# Mutating a minibinder against a ChrR-like cupin

The starting design is an 80-residue minibinder that lays helices 2 and 3 across the strands and neighboring loops of its target, a ChrR-like cupin domain-containing protein from the Terrabacteria group.

Starting design: NNLTPKEIKEIALAIAEELKAEYKAELKRLKAEGSPEAKKRYEKVMDLYVDVEDLIELGPAMSARQVVEFLMRIIKEMNN

Target: MAYRYILDLQQEATIQAKEVVSRLLHREGGVRTRIFAFDAGQELAAHSAAHPAILQVLSGQGRLTLGEAKPGTWVHMPAGLVHAIRAESPLTLLLISLPKE

In silico complex, binder last:
Amino acid sequence: MAYRYILDLQQEATIQAKEVVSRLLHREGGVRTRIFAFDAGQELAAHSAAHPAILQVLSGQGRLTLGEAKPGTWVHMPAGLVHAIRAESPLTLLLISLPKE
Amino acid sequence: NNLTPKEIKEIALAIAEELKAEYKAELKRLKAEGSPEAKKRYEKVMDLYVDVEDLIELGPAMSARQVVEFLMRIIKEMNN
């Protein structure tokens, strides 16, 4: 049986000065897991995605259209939901894109 | 003539679309070959394909600089 094991997600992406960096960690069965690393002040502007997704904040502080983003913040976003994210500090988060209905 | 950020982003996303088509064709060839080496390469090319799909999807939310940096990282990974 094949599996994917990552002991420490924070080792998978490094904050880069004045960047938003992302890395695909895993894909299977229509599920895609991507880690994002934002330097302070970086953002992804308001947008929507065709797939529902789960956003999990791992470290740092930020602002979502939906509310505060801090370690432990978890958000399920249905497909088509407009959202944005802005890093107030260096911010690391995990995005799990789910299959369409 | 200096390109605007909008024009730079359009060019970068056009390159991403070309890469997507190339990776899709390569995935078909590797699947047909089916050797152990082809299967290993298939997984790497599939990662690149998914990265390009994500770049194209996220592009509207990204600045031109962010799009270019993402594209350059994909190209760097391709040569790894």
């Amino acid at each position: 049986m094949a599996y994917r094991y990552i002991l420490d997600l924070q080792q998978e992406a490094t904050i880069q000065a004045k960047e938003v960096v992302s890395r695909l960690l895993h894909r299977e069965g229509g599920v895609r897991t991507r880690i994002f690393a934002f330097d302070a002040g970086q953002e992804l502007a308001a947008h929507s995605a065709a797939h529902p997704a789960i956003l999990q904040v791992l470290s740092g502080q930020g602002r979502l259209t939906l509310g505060e983003a801090k370690p432990g913040t978890w958000v399920h976003m249905p497909a088509g939901l407009v959202h944005a994210i802005r890093a107030e500090s260096p911010l690391t988060l995990l995005l799990i894109s789910l299959p369409k209905e | 003539n200096n390109l605007t950020p909008k024009e730079i982003k359009e060019i970068a996303l056009a390159i991403a679309e070309e890469l997507k088509a190339e990776y899709k064709a390569e995935l078909k060839r590797l699947k047909a070959e089916g050797s152990p080496e082809a299967k290993k390469r298939y997984e790497k090319v599939m990662d690149l394909y998914v990265d390009v799909e994500d770049l194209i999807e996220l592009g509207p939310a990204m600045s031109a600089r962010q799009v270019v940096e993402f594209l350059m990282r994909i190209i760097k990974e391709m040569n790894n």

On helix 2, the binder's E43, D47, D51, E53 and D54 form salt bridges with a patch of target arginines, R27, R32 and R34. Binder A61 hydrogen-bonds to target A45, backbone to backbone, while helix 3 lies near target K18, E19 and V21.

All structures and binding effects here are computed, and none has been checked by experiment. Each mutant is compared with the parent sequence, the best design up to that point.

## D51A

Binder D51 forms a salt bridge with target R34. What does alanine do here?

Result: A large predicted loss. The mutant cannot be placed reliably on the target, which suggests that this charge pair helps anchor helix 2.

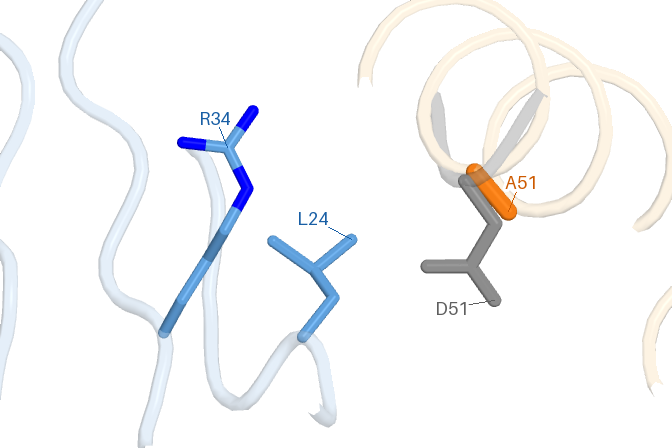
D51A near target L24 and R34, with the old side chain gray, the new one orange and target residues blue. Throughout, dashed lines are the polar contacts of just the one model drawn; the discussion ignores those that don't recur across predictions.

## V50D

Binder V50 rests against target L24 and R32. How does aspartate fare?

Result: It is predicted to diminish binding greatly, and no dependable pose emerges. Despite the nearby arginine, a charge probably sits badly against the leucine.

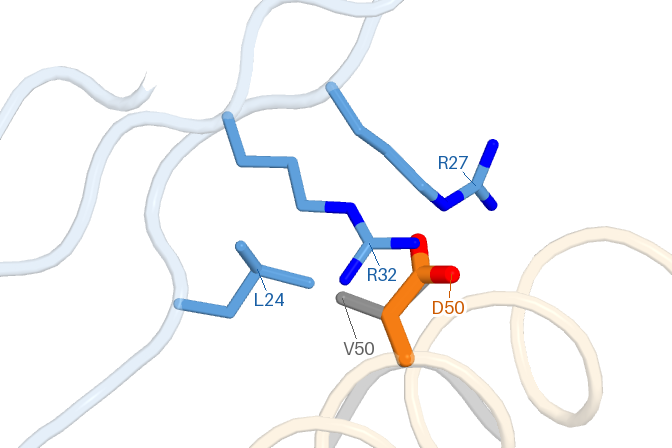
V50D laid onto the parent's pose, with target L24, R27 and R32.

## F70N

Binder F70 only grazes target S22 and R34. What happens with asparagine?

Result: The mutant is inferior by the score. N70 finds no lasting contact, so the ring's light packing may go unreplaced.

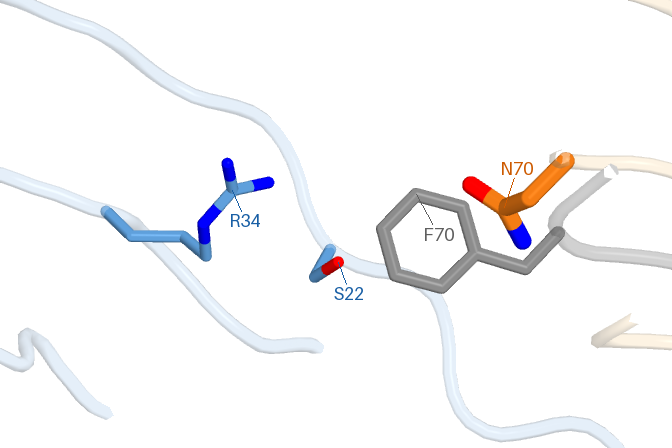
F70N beside target S22 and R34.

## E57D

Binder E57 brushes target A49 and A50. What does shortening it do?

Result: A predicted loss. D57 brushes target H47 instead, but such faint contacts do not explain the outcome.

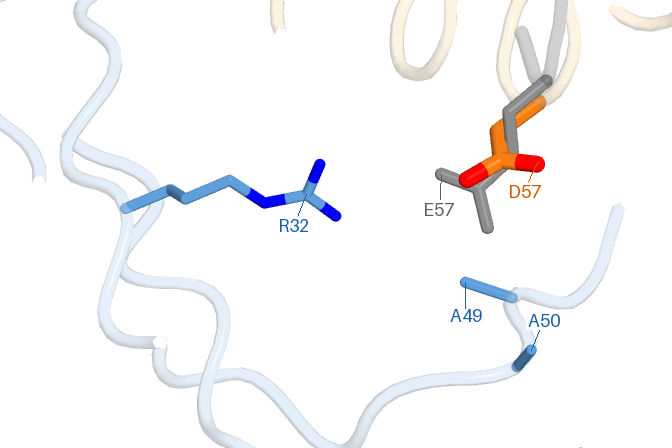
E57D with target R32, A49 and A50.

## D54Y

Binder D54 forms salt bridges with target R32 and R34. How does tyrosine compare?

Result: It is predicted to boost binding greatly, and D54Y joins the parent sequence. Y54 lies against target R34 and F36, where an aromatic face is probably worth more than another charge. Binder L58 gains contact with target L44 and H47, and binder R73 replaces R65 as the partner of target E19.

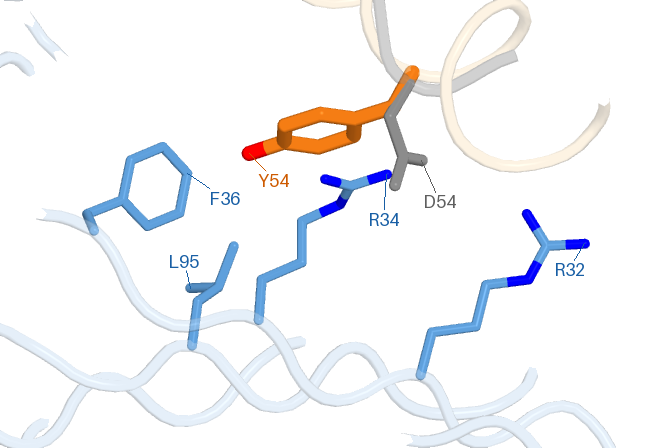
D54Y with target R32, R34, F36 and L95.

## F70N in the D54Y background

Binder F70 still skims target S22 and R34. How does asparagine fare alongside Y54?

Result: The mutant is expected to be a much weaker binder. N70 again has no steady partner, although binder A61 now meets target L44. The contacts leave the size of the loss unexplained.

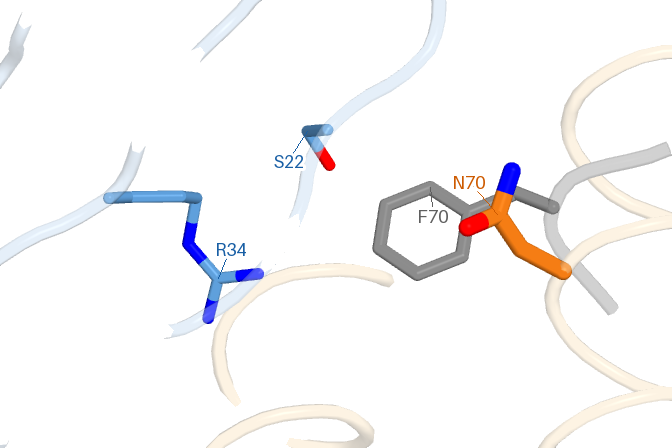
F70N near target S22 and R34.

## Q66S

Binder Q66 hydrogen-bonds to the target's Q42 and E43 backbone. What follows from a change to serine?

Result: A large predicted loss, with the binder's placement left uncertain. Serine is probably too short to reach those partners.

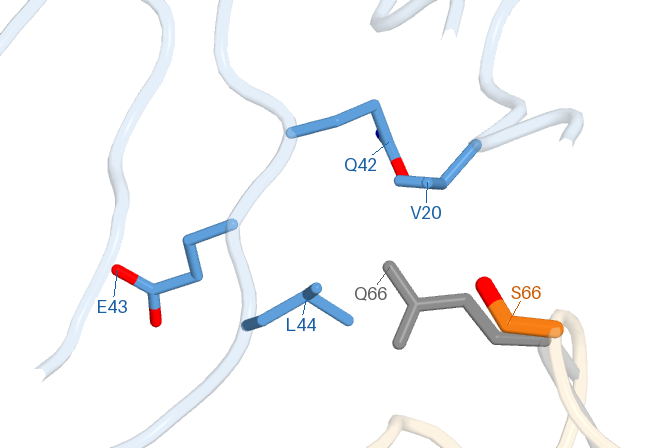
Q66S laid onto the parent's pose, with target V20, Q42, E43 and L44.

## F70Y

What does adding a hydroxyl do to binder F70, in loose contact with target S22 and R34?

Result: The mutant is far inferior by the score. Y70 hydrogen-bonds to target R34, but binder Q66 loses target Q42, and binder R73 loses target E19 and V21. The longer side chain may displace helix 3.

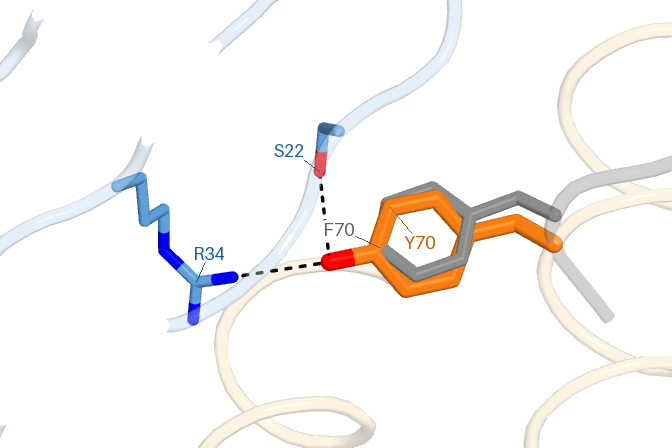
F70Y beside target S22 and R34.

## E69G

Binder E69 sits close to another acid, target E19. What happens when its side chain is removed?

Result: A predicted gain, making D54Y+E69G the parent sequence. G69 has no persistent contact, while binder R65 regains a hydrogen bond to the target's K18 backbone. Relief of repulsion, crowding or both may be responsible.

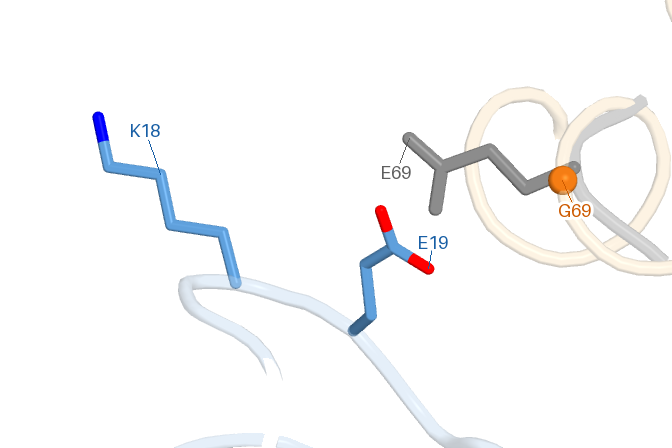
E69G beside target K18 and E19.

## V50W

Binder V50 nestles against target L24 and R32. How does tryptophan do there?

Result: It is predicted to diminish binding sharply. W50 touches target R32 but leaves L24, and binder E53 loses its salt bridge to that arginine. Although binder Y54 gains target L95, the indole seems too bulky for the site.

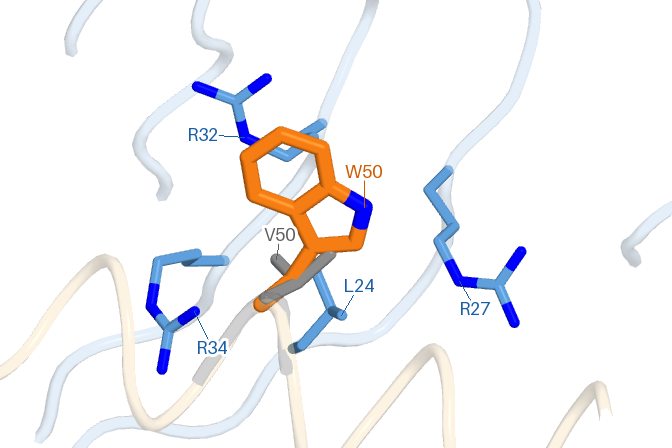
V50W with target L24, R27, R32 and R34.

## R73M

Binder R73 pairs with target E19, hydrogen-bonds to the target's V20 backbone and leans on target V21. What does methionine offer?

Result: The mutant is expected to be a weaker binder. M73 merely grazes target S22. Binder R65 takes over the salt bridge, apparently without making up for the other lost contacts.

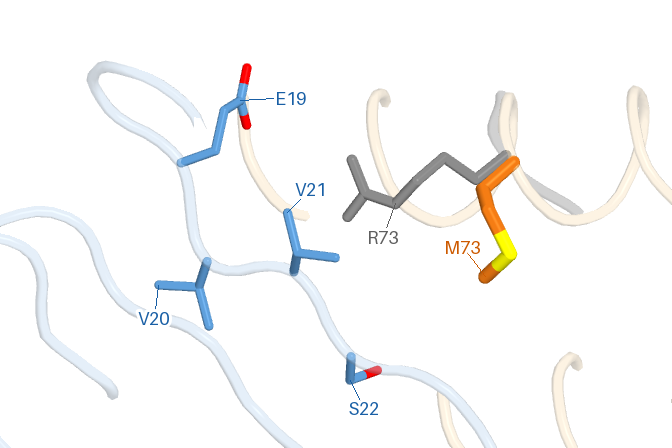
R73M with target E19, V20, V21 and S22.

## L58Y

Binder L58 sits against target L44 and H47. What is the effect of tyrosine?

Result: A large predicted loss. Y58 meets target H47 and A49, while binder Q66 loses target Q42 and binder R73 loses target E19 and V20. Despite new contacts from binder E57 and R65, the ring may shift the binder at the expense of helix 3.

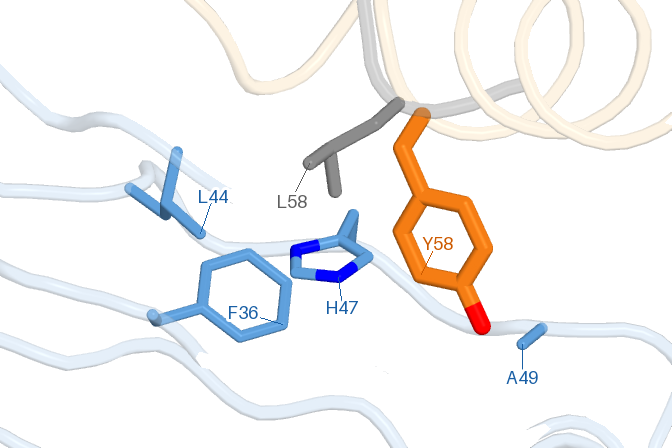
L58Y with target F36, L44, H47 and A49.

## R73I

Binder R73 reaches target E19, V20 and V21. How does branched isoleucine compare?

Result: It is inferior by the score. I73 holds no steady contact, and binder R65 again pairs with target E19. As with methionine, arginine's reach and polar tip seem to be missed.

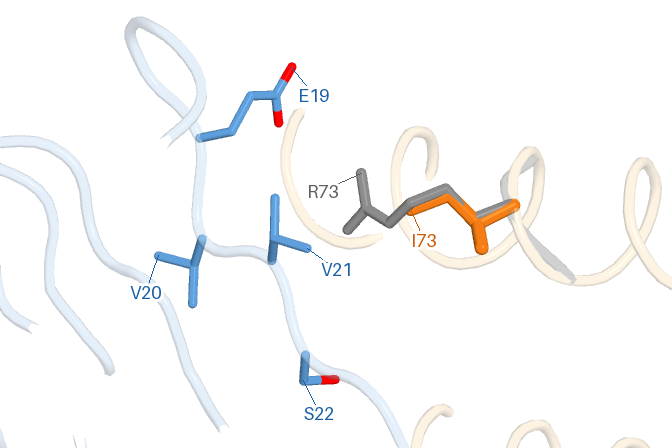
R73I with target E19, V20, V21 and S22.

## F70N in the D54Y+E69G background

Binder F70, now next to G69, lightly touches target S22 and R34. What does asparagine do in this setting?

Result: It is predicted to boost binding, and the parent sequence becomes D54Y+E69G+F70N. N70 hydrogen-bonds to the backbone of target V20 and S22. Binder D51 gains a bond to the target's L24 backbone, while binder R65 and R73 give up their backbone bonds.

Only E69G separates this mutant from the previous F70N mutant, so the value of asparagine depends on its neighbor. Glycine may let helix 3 settle close enough for N70 to reach the strand.

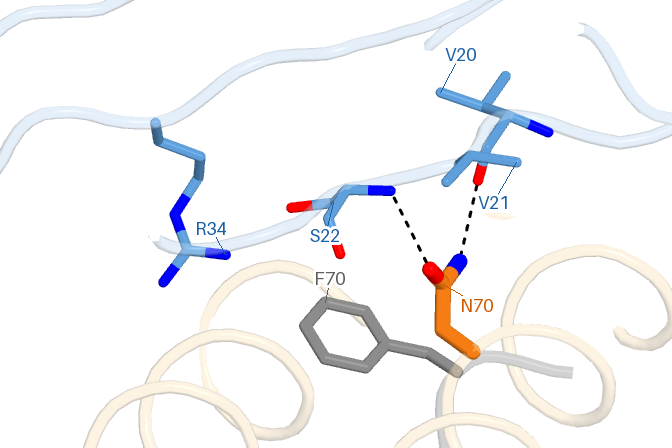
F70N with target V20, V21, S22 and R34.

## D51L

Binder D51 now touches target L24, bonds to its backbone and pairs with target R34. What happens with leucine?

Result: The mutant is expected to be a far weaker binder. L51 rests on target R23 and L24, but that packing apparently cannot replace the salt bridge and hydrogen bond.

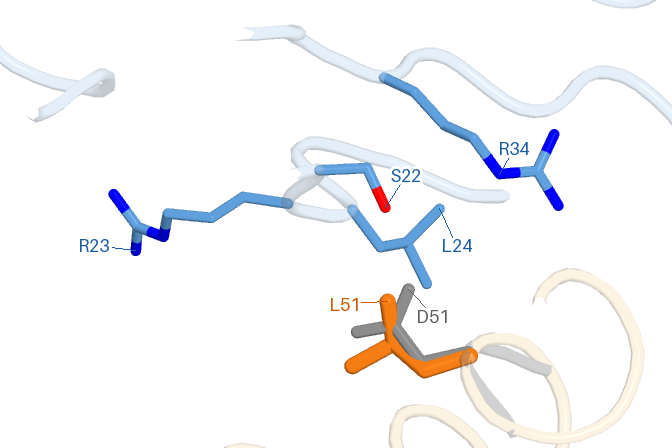
D51L with target S22, R23, L24 and R34.

## D51E

How does lengthening binder D51, the partner of target L24 and R34, affect the design?

Result: Predicted binding is about the same, and the parent sequence keeps D51. E51 preserves those interactions and also touches target R23. Taken with alanine and leucine, this suggests that the carboxylate matters more than its exact reach.

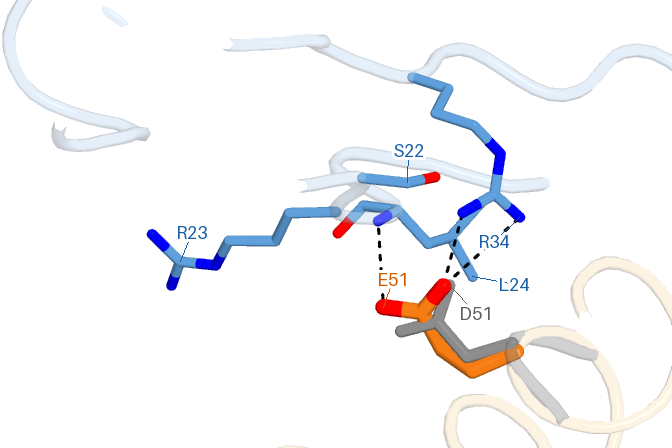
D51E with target S22, R23, L24 and R34.

## G69K

Binder G69 hardly contacts target E19. What does lysine do here?

Result: A large predicted loss, even though K69 forms a salt bridge with target E19. Among other rearrangements, binder D51 loses its bond to target L24, and binder R65 and Q66 part from target K18 and V20. Since glycine outranks both glutamate and lysine, space may matter more here than charge.

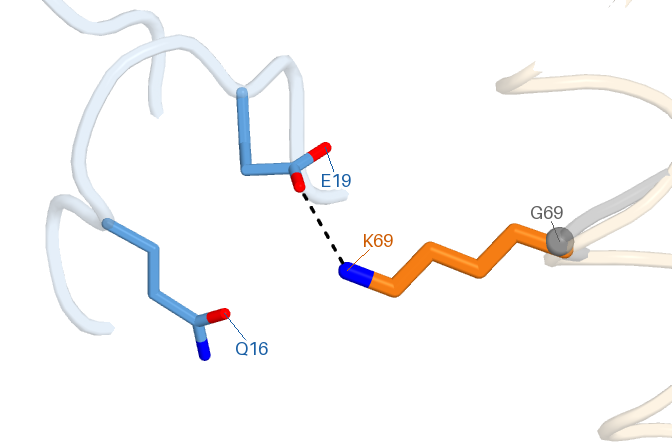
G69K with target Q16 and E19, the parent laid onto the mutant's pose.

## N70G

Binder N70 hydrogen-bonds to the backbone of target V20 and S22. How does glycine fare?

Result: It is predicted to diminish binding. G70 keeps no stable contact, and although binder R65 and R73 recover their backbone bonds, the asparagine's own bonds appear more valuable.

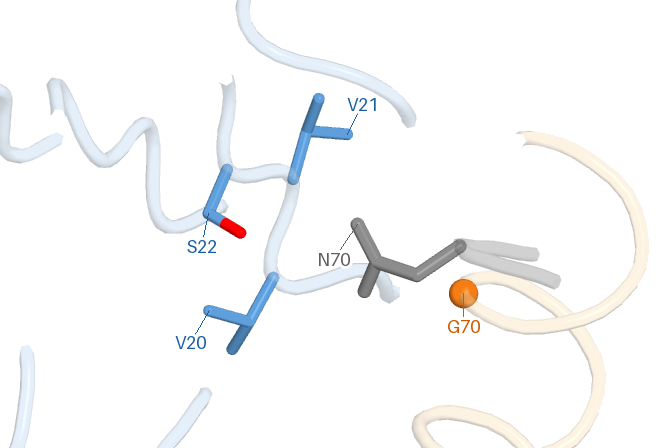
N70G with target V20, V21 and S22.

## L58I

Binder L58 now fits against target F36, L44 and H47. What does its isomer do?

Result: The two are about level by the score, and L58 stays. I58 retains only target H47, so a similar size and nonpolar character may be enough.

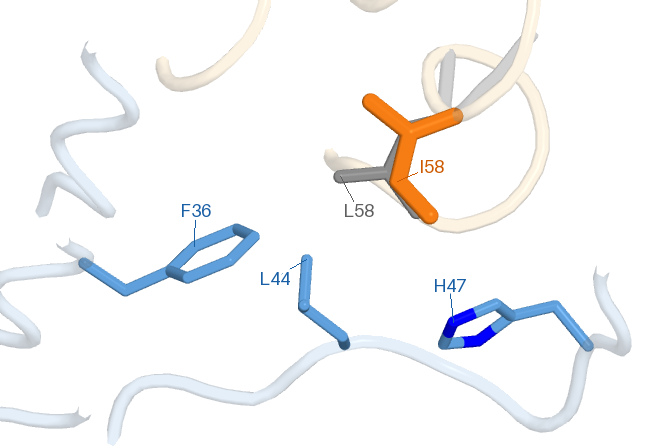
L58I with target F36, L44 and H47.

## The final design and what the target wants

The best design is D54Y+E69G+F70N. It has a confidently modeled interface and is expected to be a much stronger binder than the start.

Final design: NNLTPKEIKEIALAIAEELKAEYKAELKRLKAEGSPEAKKRYEKVMDLYVDVEYLIELGPAMSARQVVGNLMRIIKEMNN

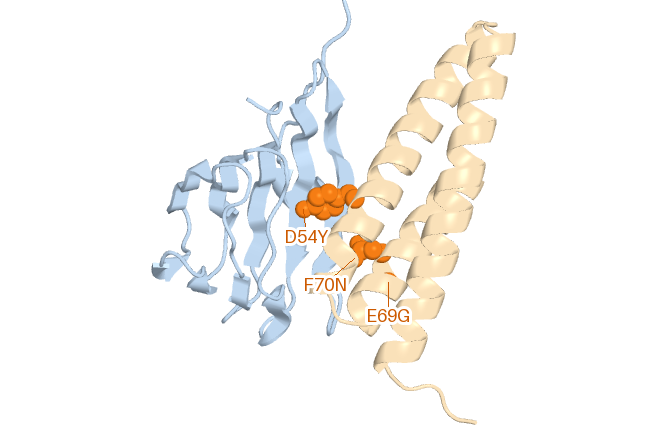
The final complex, with the target pale blue, the binder pale orange and the side chains changed from the start as orange spheres.

On binder helix 2, the predictions favor an acid at 51 for target R34, tyrosine at 54 against target R34 and F36, and modest aliphatic side chains at 50 and 58. They also prefer glutamate to aspartate at 57, for unclear reasons. The salt bridges of binder E43, D47 and E53 and the backbone bond of A61 persist, though no mutation probes them directly.

On binder helix 3, they favor long polar side chains in Q66 and R73, with glycine at 69 accompanying an asparagine at 70 that bonds to the target's backbone.

They disfavor aspartate at binder position 50, large rings at 50 or 58, nonpolar residues at 51 or 73, serine at 66, long charged residues at 69, and tyrosine or asparagine at 70 while E69 remains. A new salt bridge or hydrogen bond is best judged together with the contacts it displaces.